# Designing a nanobody against a nuclear transport factor 2 family protein

The target is a nuclear transport factor 2 family protein from Sphingomonadales.

Target sequence: MSEATEVLADLYGAFAAGDGERLGALLGNTHWVEASGGPYGGTYRGFGEVAANVFGPIGNDVGDFSAKPDSIAPVGDDAALALGFYRGTTANGPIEIRFAHLAHVADGAIVRFEQFTDTHQWQQATAS

Starting nanobody, numbered sequentially along the chain: EVQLVESGGGLVQAGGSLRLSCVASGITKLSYAMAWYRQPPGNERDWVATIIWIFTLYADSVKGRFTVSRDNAKNTLYLQMNSLEPEDTATYYCWDEIRGIWGQGTLVTVSS

Predicted starting complex, target first:
């Protein structure tokens, strides 16, 4: 069991609990890549930017939102890959959207995070 | 018309507590990103705290003493201020980050 898999698992737990203090520790110096074809696409630095541009907009758009991995595996010495589903309900109906998250870890924190997901389903779900 | 109205300010002795409220009108839902700022006498407006969805952020000077929260059913943003110090004396403003709208402000005076 690698440090990277444990740290990435901790991210999902902290997010689900709404634990902003723990998220701040995990993401304080992160380089976060949200898939560019999706509604929240971009590159964000640190917890404040990620919260303002990713977590906040998702919470506004998706009721009962969850991001739950079904697997987390190590990638080399310093990274982990999580596969899972986004779930919740939008104005356009329920979602179940596949994701892959690649996280690079250093000193117990996520220094890089990259989302891979079905940006078409995201665009359909968030269309007004 | 969307309006933000702060209340709950007043005179309090150092070490005391106050709870500020910001009621939003003219909307059906409080914006997911709301903040408190303060303007000390003769100084610029400084950031105090932000709430984004369920996550909160604080300026270092107020961390551990102030708590931002919201009640979406009442379209109200709160700032609970504990262990107040004379340096907390300021006019406190509610800020809707999504709409770009300021409230009118409420004066907090902390005496020694």
């Amino acid at each position: 069991m690698s440090e990277a898999t444990e740290v990435l698992a901790d991210l999902y737990g902290a997010f689900a609990a709404g634990d902003g203090e723990r998220l701040g520790a995990l993401l304080g110096n992160t380089h976060w890549v949200e898939a560019s074809g999706g509604p929240y696409g971009g590159t964000y630095r640190g917890f404040g930017e990620v919260a303002a541009n990713v977590f906040g907009p998702i919470g506004n758009d998706v009721g009962d939102f969850s991001a739950k991995p079904d697997s987390i595996a190590p990638v080399g010495d310093d990274a982990a890959l999580a596969l899972g589903f986004y779930r919740g309900t939008t104005a356009n109906g329920p979602i179940e959207i596949r994701f892959a998250h690649l996280a690079h870890v250093a000193d117990g924190a996520i220094v890089r995070f990259e989302q891979f997901t079905d940006t078409h389903q995201w665009q359909q779900a968030t269309a007004s | 018309e969307v309006q933000l109205v702060e209340s709950g300010g007043g005179l309090v002795q150092a070490g005391g507590s106050l709870r500020l409220s910001c009621v939003a009108s003219g909307i059906t839902k409080l914006s997911y990103a709301m903040a408190w700022y303060r303007q000390p006498p003769g100084n610029e407006r400084d950031w105090v705290a932000t709430i984004i969805w369920i996550f909160t952020l604080y300026a270092d000077s107020v961390k551990g003493r102030f708590t931002v929260s919201r009640d979406n059913a009442k379209n109200t943003l709160y700032l609970q201020m504990n262990s107040l110090e004379p340096e907390d004396t300021a006019t406190y403003y509610c800020w809707d980050e999504i709409r770009g709208i300021w409230g009118q402000g409420t004066l907090v005076t902390v005496s020694s």

All structures and effects on binding here are computed predictions rather than measurements.

## 1. F55S

If F55S is made in the nanobody, does predicted binding suffer? Yes, severely. The binder's Phe55, in the CDR2 loop, nestles among the target's Phe15, Gly18, Leu23, Phe47 and Phe55. With serine, no reliable binding pose emerges, probably because a small polar side chain cannot fill this hydrophobic pocket. The starting sequence remains the working design.

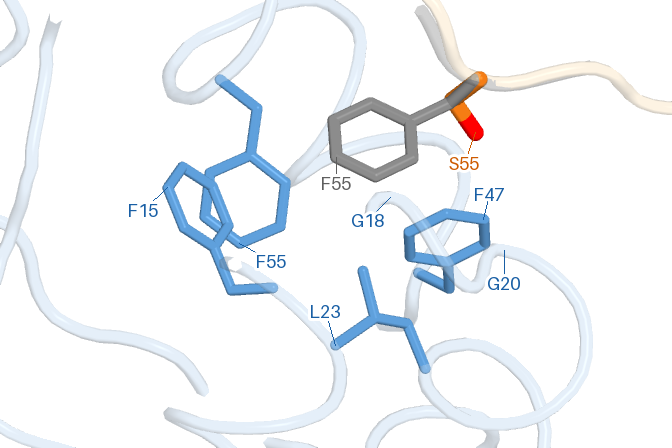
F55S, overlaid on the earlier pose, with the old side chain gray, the new one orange and target residues including Phe15, Phe47 and Phe55 blue. Here and below, any dashes link polar atoms that lie close in one sampled model; a bond that most other predictions lack is treated as absent in the text.

## 2. I54L/F55Y

Is I54L/F55Y expected to bind at least as well as the working design? No, it falls far short and is dropped. The binder's Ile54, in CDR2, only grazes target Gly18, whereas its neighbor fills the pocket. The variant cannot be placed with confidence. Burying tyrosine's hydroxyl may be costly, but the changes are not tested separately.

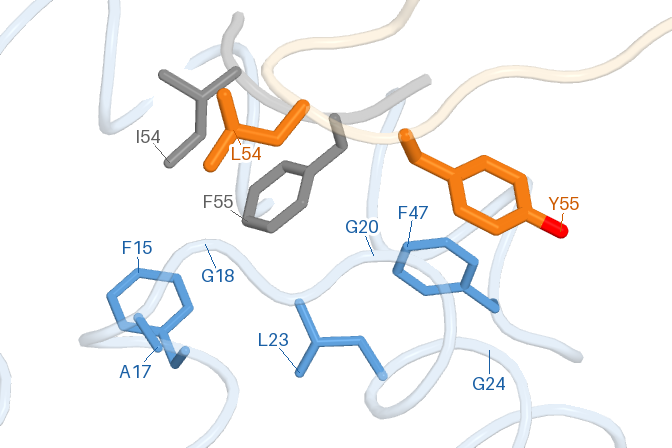
I54L/F55Y near target Phe15, Gly18, Leu23 and Phe47.

## 3. Y32F/I54T

In predicted binding, is Y32F/I54T an improvement or a regression? A large regression, so the working design stands. The binder's Tyr32, in CDR1, rests against target Gly56, Pro57 and Asn60. Phenylalanine removes its hydroxyl, while threonine brings a polar group near target Gly18. The pose becomes uncertain, and either change could be responsible.

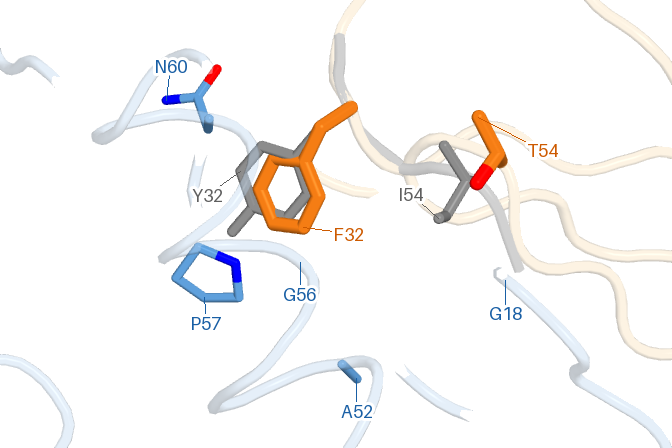
Y32F/I54T, overlaid on the earlier pose, with target Gly18, Gly56, Pro57 and Asn60.

## 4. Y32E

Does Y32E damage modelled binding? It does, badly, and is not kept. Glutamate replaces the ring lying against target Gly56, Pro57 and Asn60, and no dependable complex is found. Glycine and proline offer a surface that suits a flat aromatic ring, which a flexible, charged side chain probably cannot cover as well.

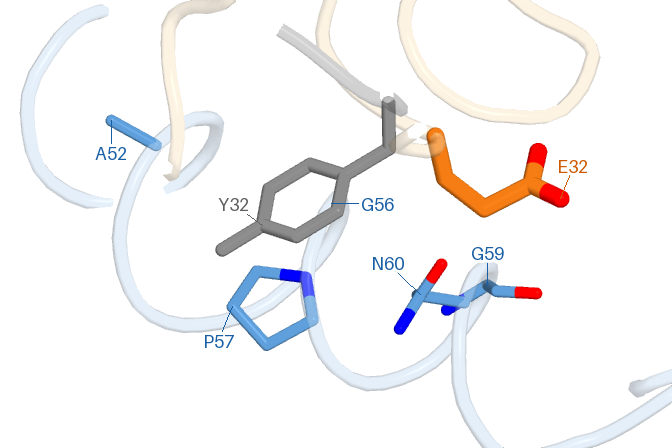
Y32E beside target Gly56, Pro57 and Asn60.

## 5. L57K

Would L57K weaken predicted binding? Yes, greatly, so leucine stays. The binder's Leu57, in CDR2, leans on target Phe47, and with lysine the nanobody has no convincing placement. A charge seems poorly suited to this nonpolar contact.

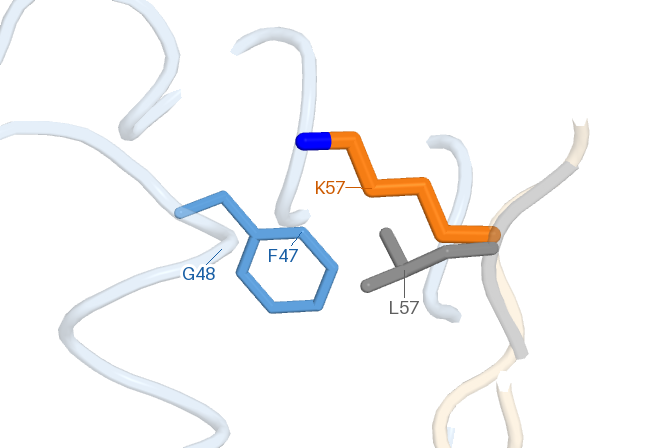
L57K, overlaid on the earlier pose, with target Phe47 and Gly48.

## 6. I54P/L57F

With the working design as the bar, does I54P/L57F clear it? No, its computed binding is far poorer, and it is set aside. The original residues meet target Gly18 and Phe47, respectively, but the variant's contacts cannot be trusted. Proline restricts the backbone and might distort CDR2, although this pair alone cannot show which change is at fault.

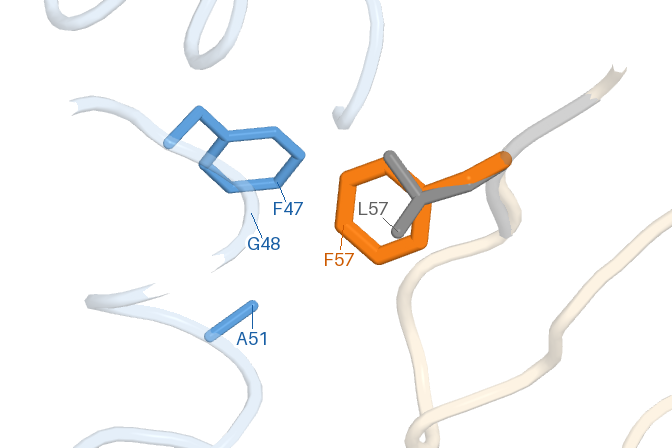
L57F, overlaid on the earlier pose, with target Phe47, Gly48 and Ala51.

## 7. Y32A/L57P

Is Y32A/L57P a step forward or back for predicted binding? A long step back, and neither change is kept. Alanine removes the ring that covers target Gly56 and Pro57, while proline replaces the leucine against target Phe47 and may strain the backbone. Either could explain why no clear pose emerges.

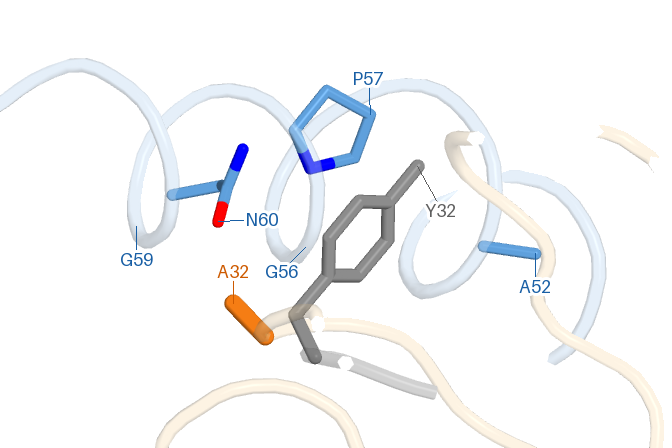
Y32A near target Gly56, Pro57 and Asn60.

## 8. Y32K

Is Y32K expected to harm binding? It is, severely, so tyrosine stays. The contacts with target Gly56, Pro57 and Asn60 give way to an uncertain pose. Since lysine and glutamate each fail alone, losing the ring or adding a charge probably matters more than the sign of that charge.

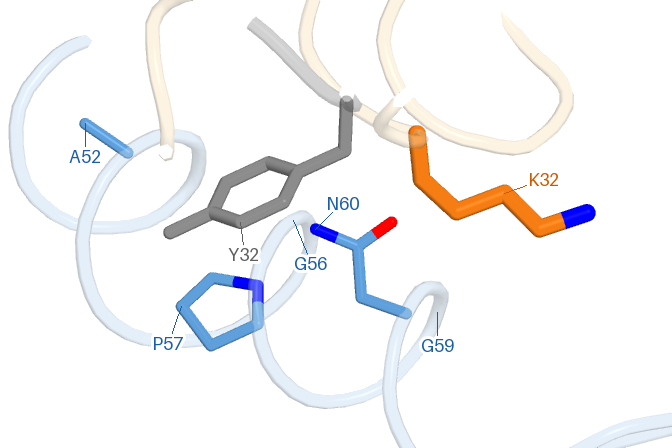
Y32K beside target Gly56, Pro57 and Asn60.

## 9. I54K

If I54K is made, does predicted binding suffer? No, it improves, and this variant becomes the working design. Where isoleucine only brushes target Gly18, lysine lies against it and forms a hydrogen bond to the backbone of target Phe15. Its long chain and terminal amine plausibly let it reach a carbonyl at the pocket's rim. The gain comes despite the loss of a hydrogen bond between the binder's Lys29, in CDR1, and target Asn60.

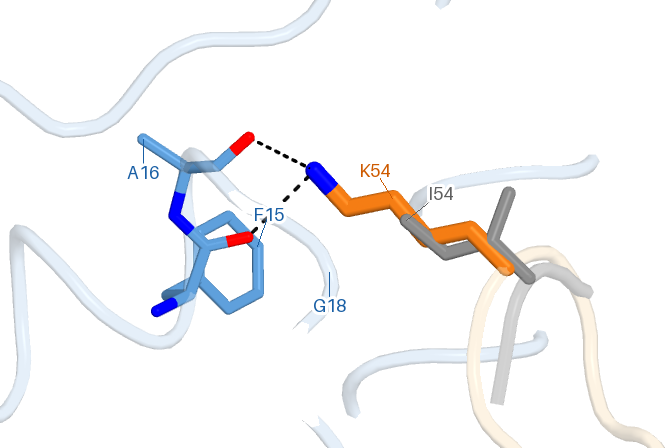
I54K with target Phe15, Ala16 and Gly18.

## 10. K54I/L57T

Does K54I/L57T at least match the new working design? No, its modelled binding falls short, and it is discarded. Isoleucine still contacts target Gly18 but loses the hydrogen bond to target Phe15, while the binder's Lys29 regains its bond to target Asn60. Threonine keeps the contact with target Phe47. Undoing I54K likely contributes to the decline, and threonine's share is unknown.

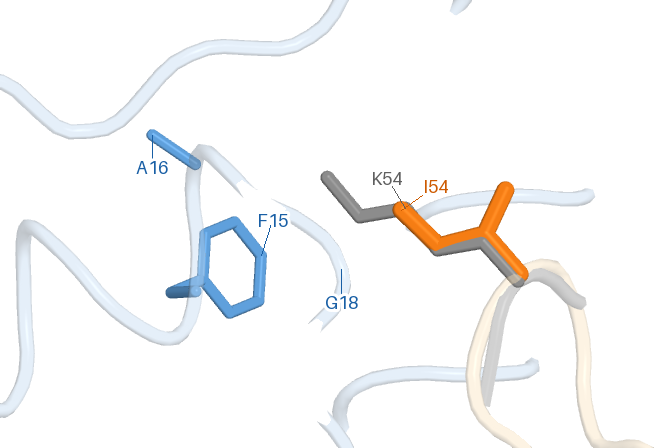
K54I with target Phe15, Ala16 and Gly18.

## 11. Y32F/F55W

For computed binding, is Y32F/F55W a gain or a loss? A heavy loss, leaving the working design unchanged. Both positions stay aromatic, yet the nanobody finds no reliable placement. Tryptophan may be too bulky for the pocket around target Phe15 and Leu23, though the missing tyrosine hydroxyl could also matter.

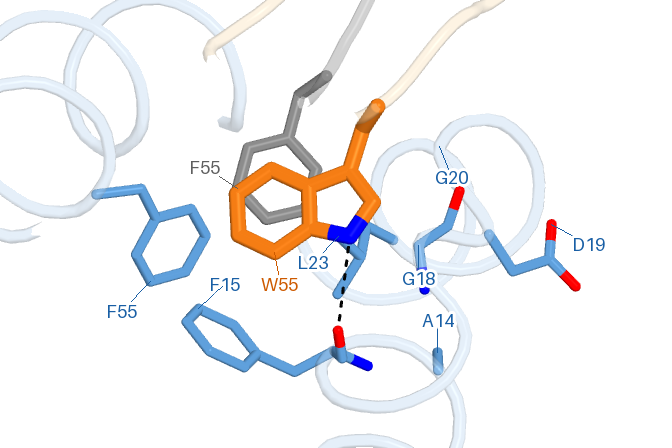
F55W among target Phe15, Gly18, Leu23 and Phe55.

## 12. Y32L/I52T

Does Y32L/I52T damage predicted binding? It does, greatly, and is rejected. The binder's Ile52, in CDR2, sits against target Ala51 and Ala52, and threonine offers them less nonpolar surface. Leucine, meanwhile, lacks the flat face that tyrosine presents to target Gly56 and Pro57. The resulting pose is unreliable, and the effects cannot be separated.

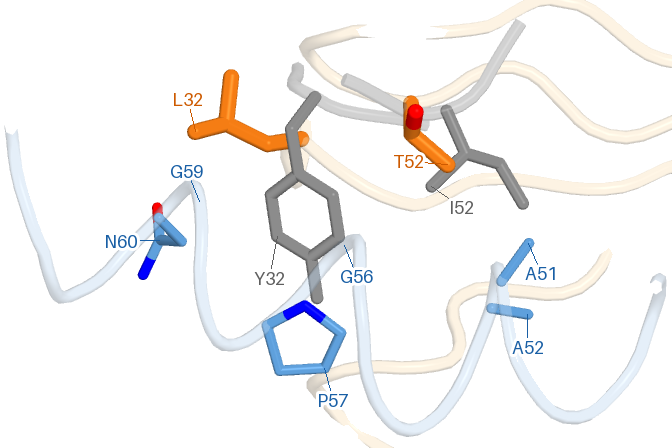
Y32L/I52T near target Ala51, Ala52, Gly56 and Pro57.

## 13. K29R/L57F

Would modelled binding suffer with K29R/L57F? No, it improves, and both changes join the working design. The binder's Lys29 has no consistent target contact beforehand, whereas arginine, with its longer reach, hydrogen-bonds to target Asn60. Phenylalanine keeps leucine's contact with target Phe47 and extends to Ala51. Either or both may help. Its acceptance here also points to proline as the likelier problem in I54P/L57F.

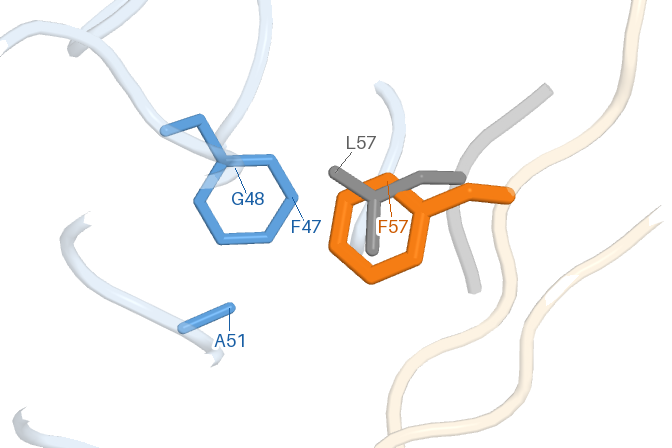
L57F with target Phe47, Gly48 and Ala51.

## 14. Y32K/F55M

Does Y32K/F55M meet the standard of this working design? No, predicted binding falls far below it, and the variant is dropped. The rings that meet target Pro57 and the Phe15 pocket are both gone, and no trustworthy pose remains. Y32K is already damaging alone, so this says little about methionine.

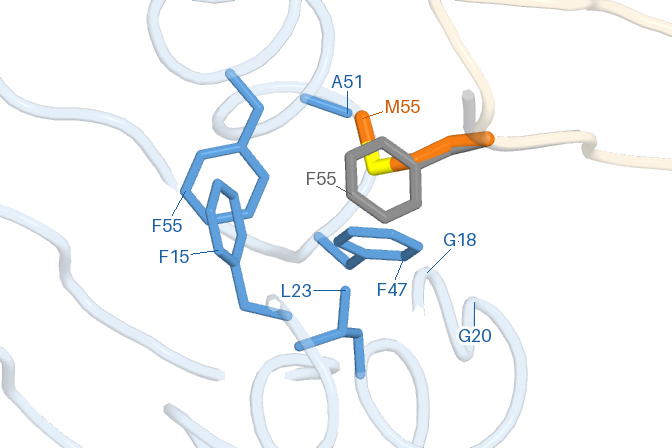
F55M, overlaid on the earlier pose, among target Phe15, Leu23, Phe47 and Phe55.

## 15. R29K/Y32D

Is R29K/Y32D a predicted improvement or a regression? A steep regression, so neither change is carried forward. It replaces both the arginine bonded to target Asn60 and the tyrosine beside that residue, leaving the pose in doubt. Aspartate is the likelier cause, since glutamate fails at the same position and earlier working designs tolerate Lys29.

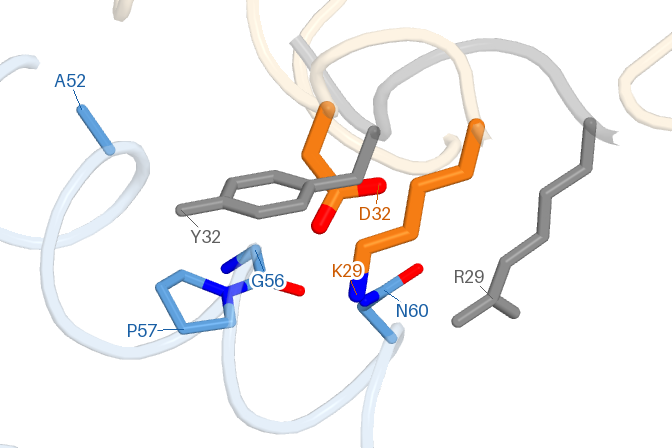
R29K/Y32D near target Gly56, Pro57 and Asn60.

## 16. Y32F/F55K

Does Y32F/F55K hurt computed binding? It does, severely, and the working design stands. No credible complex is found. Lysine would put a charge in the pocket lined by target Phe15, Leu23, Phe47 and Phe55, which is probably costly, although Y32F may contribute too.

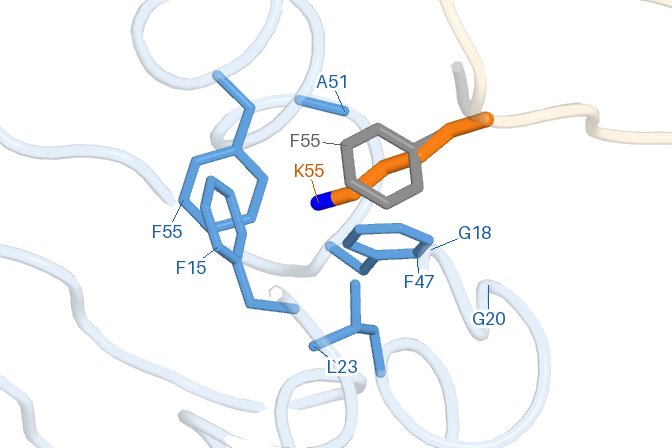
F55K, overlaid on the earlier pose, among target Phe15, Leu23, Phe47 and Phe55.

## 17. A33N/M34L

If A33N/M34L is made, is binding expected to suffer? No, it improves, and both changes enter the working design. Neither original CDR1 residue touches the target consistently. Afterward, the binder's Asn33 just grazes target Ala52, and its Leu34 makes no lasting contact. These contacts do not explain the gain, though an effect on loop shape is possible.

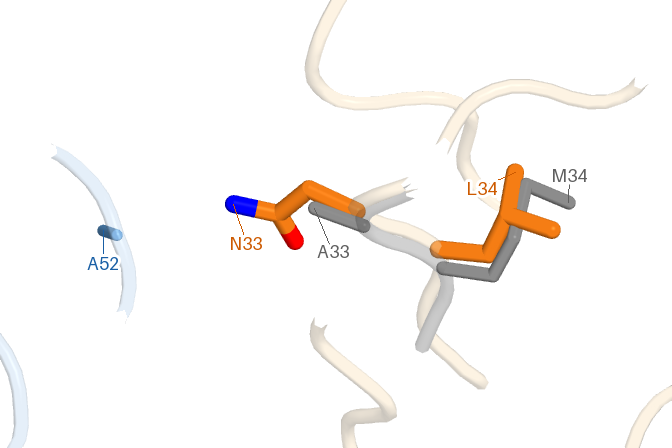
A33N/M34L with target Ala52.

## 18. Y32R/F57L

Is Y32R/F57L at least as good as the working design? No, its predicted binding is far weaker, and it is not adopted. Arginine hydrogen-bonds to the backbone of target Gly59 and lies against Gly59 and Asn60, but gives up tyrosine's contacts with Gly56 and Pro57. Leucine still touches target Phe47 but loses Gly48 and Ala51. The new hydrogen bond apparently cannot make up for the lost packing.

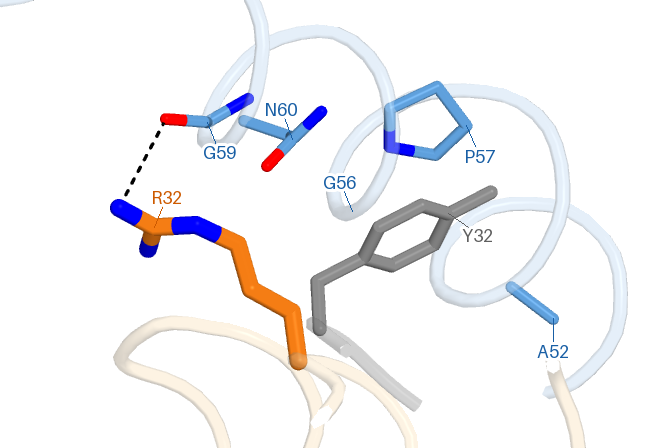
Y32R beside target Gly56, Pro57, Gly59 and Asn60.

## What the predictions favor

The best design overall carries K29R/A33N/M34L/I54K/L57F. It is predicted to bind far better than the starting nanobody, and its interface is modelled with confidence.

Final sequence: EVQLVESGGGLVQAGGSLRLSCVASGITRLSYNLAWYRQPPGNERDWVATIIWKFTFYADSVKGRFTVSRDNAKNTLYLQMNSLEPEDTATYYCWDEIRGIWGQGTLVTVSS

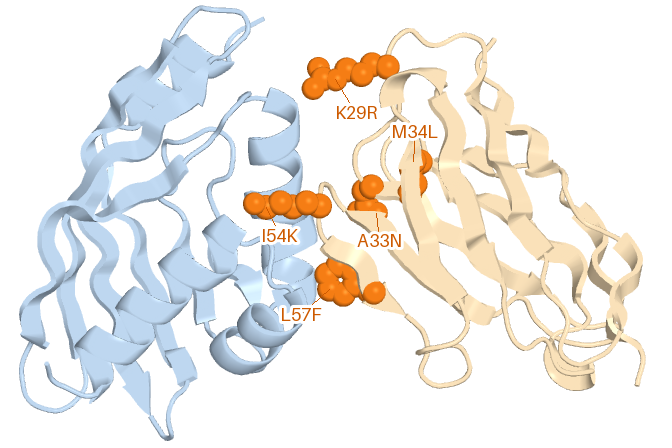
The whole final complex, with the target pale blue, the binder pale orange and side chains that differ from the start as orange spheres.

The predictions favor an aromatic, largely nonpolar core. Binder position 55 suits phenylalanine, which fills the pocket formed by target Phe15, Gly18, Leu23, Phe47 and Phe55. Binder position 32 suits tyrosine, lying over target Gly56, Pro57 and Asn60. Every variant that alters either fares far worse, although only F55S, Y32E and Y32K are tested alone.

Hydrophobic neighbors extend that core. The binder's Ile52 meets target Ala51 and Ala52, and its Phe57 covers target Phe47, Gly48 and Ala51. Its Trp53, which is never varied, rests against target Phe15, Phe55 and Gly59.

At the edges, the predictions favor long hydrogen-bond donors: binder Lys54 reaching the backbone of target Phe15, and binder Arg29 reaching target Asn60. Only lysine's benefit is isolated, since Arg29 arrives with Phe57. The binder's Asn33 and Leu34 also help as a pair, for unclear reasons.

The changes to avoid, on these predictions, are a small polar residue at binder position 55, a charge at 32, lysine at 57 and, less certainly, a charge or a larger ring at 55 or proline in CDR2.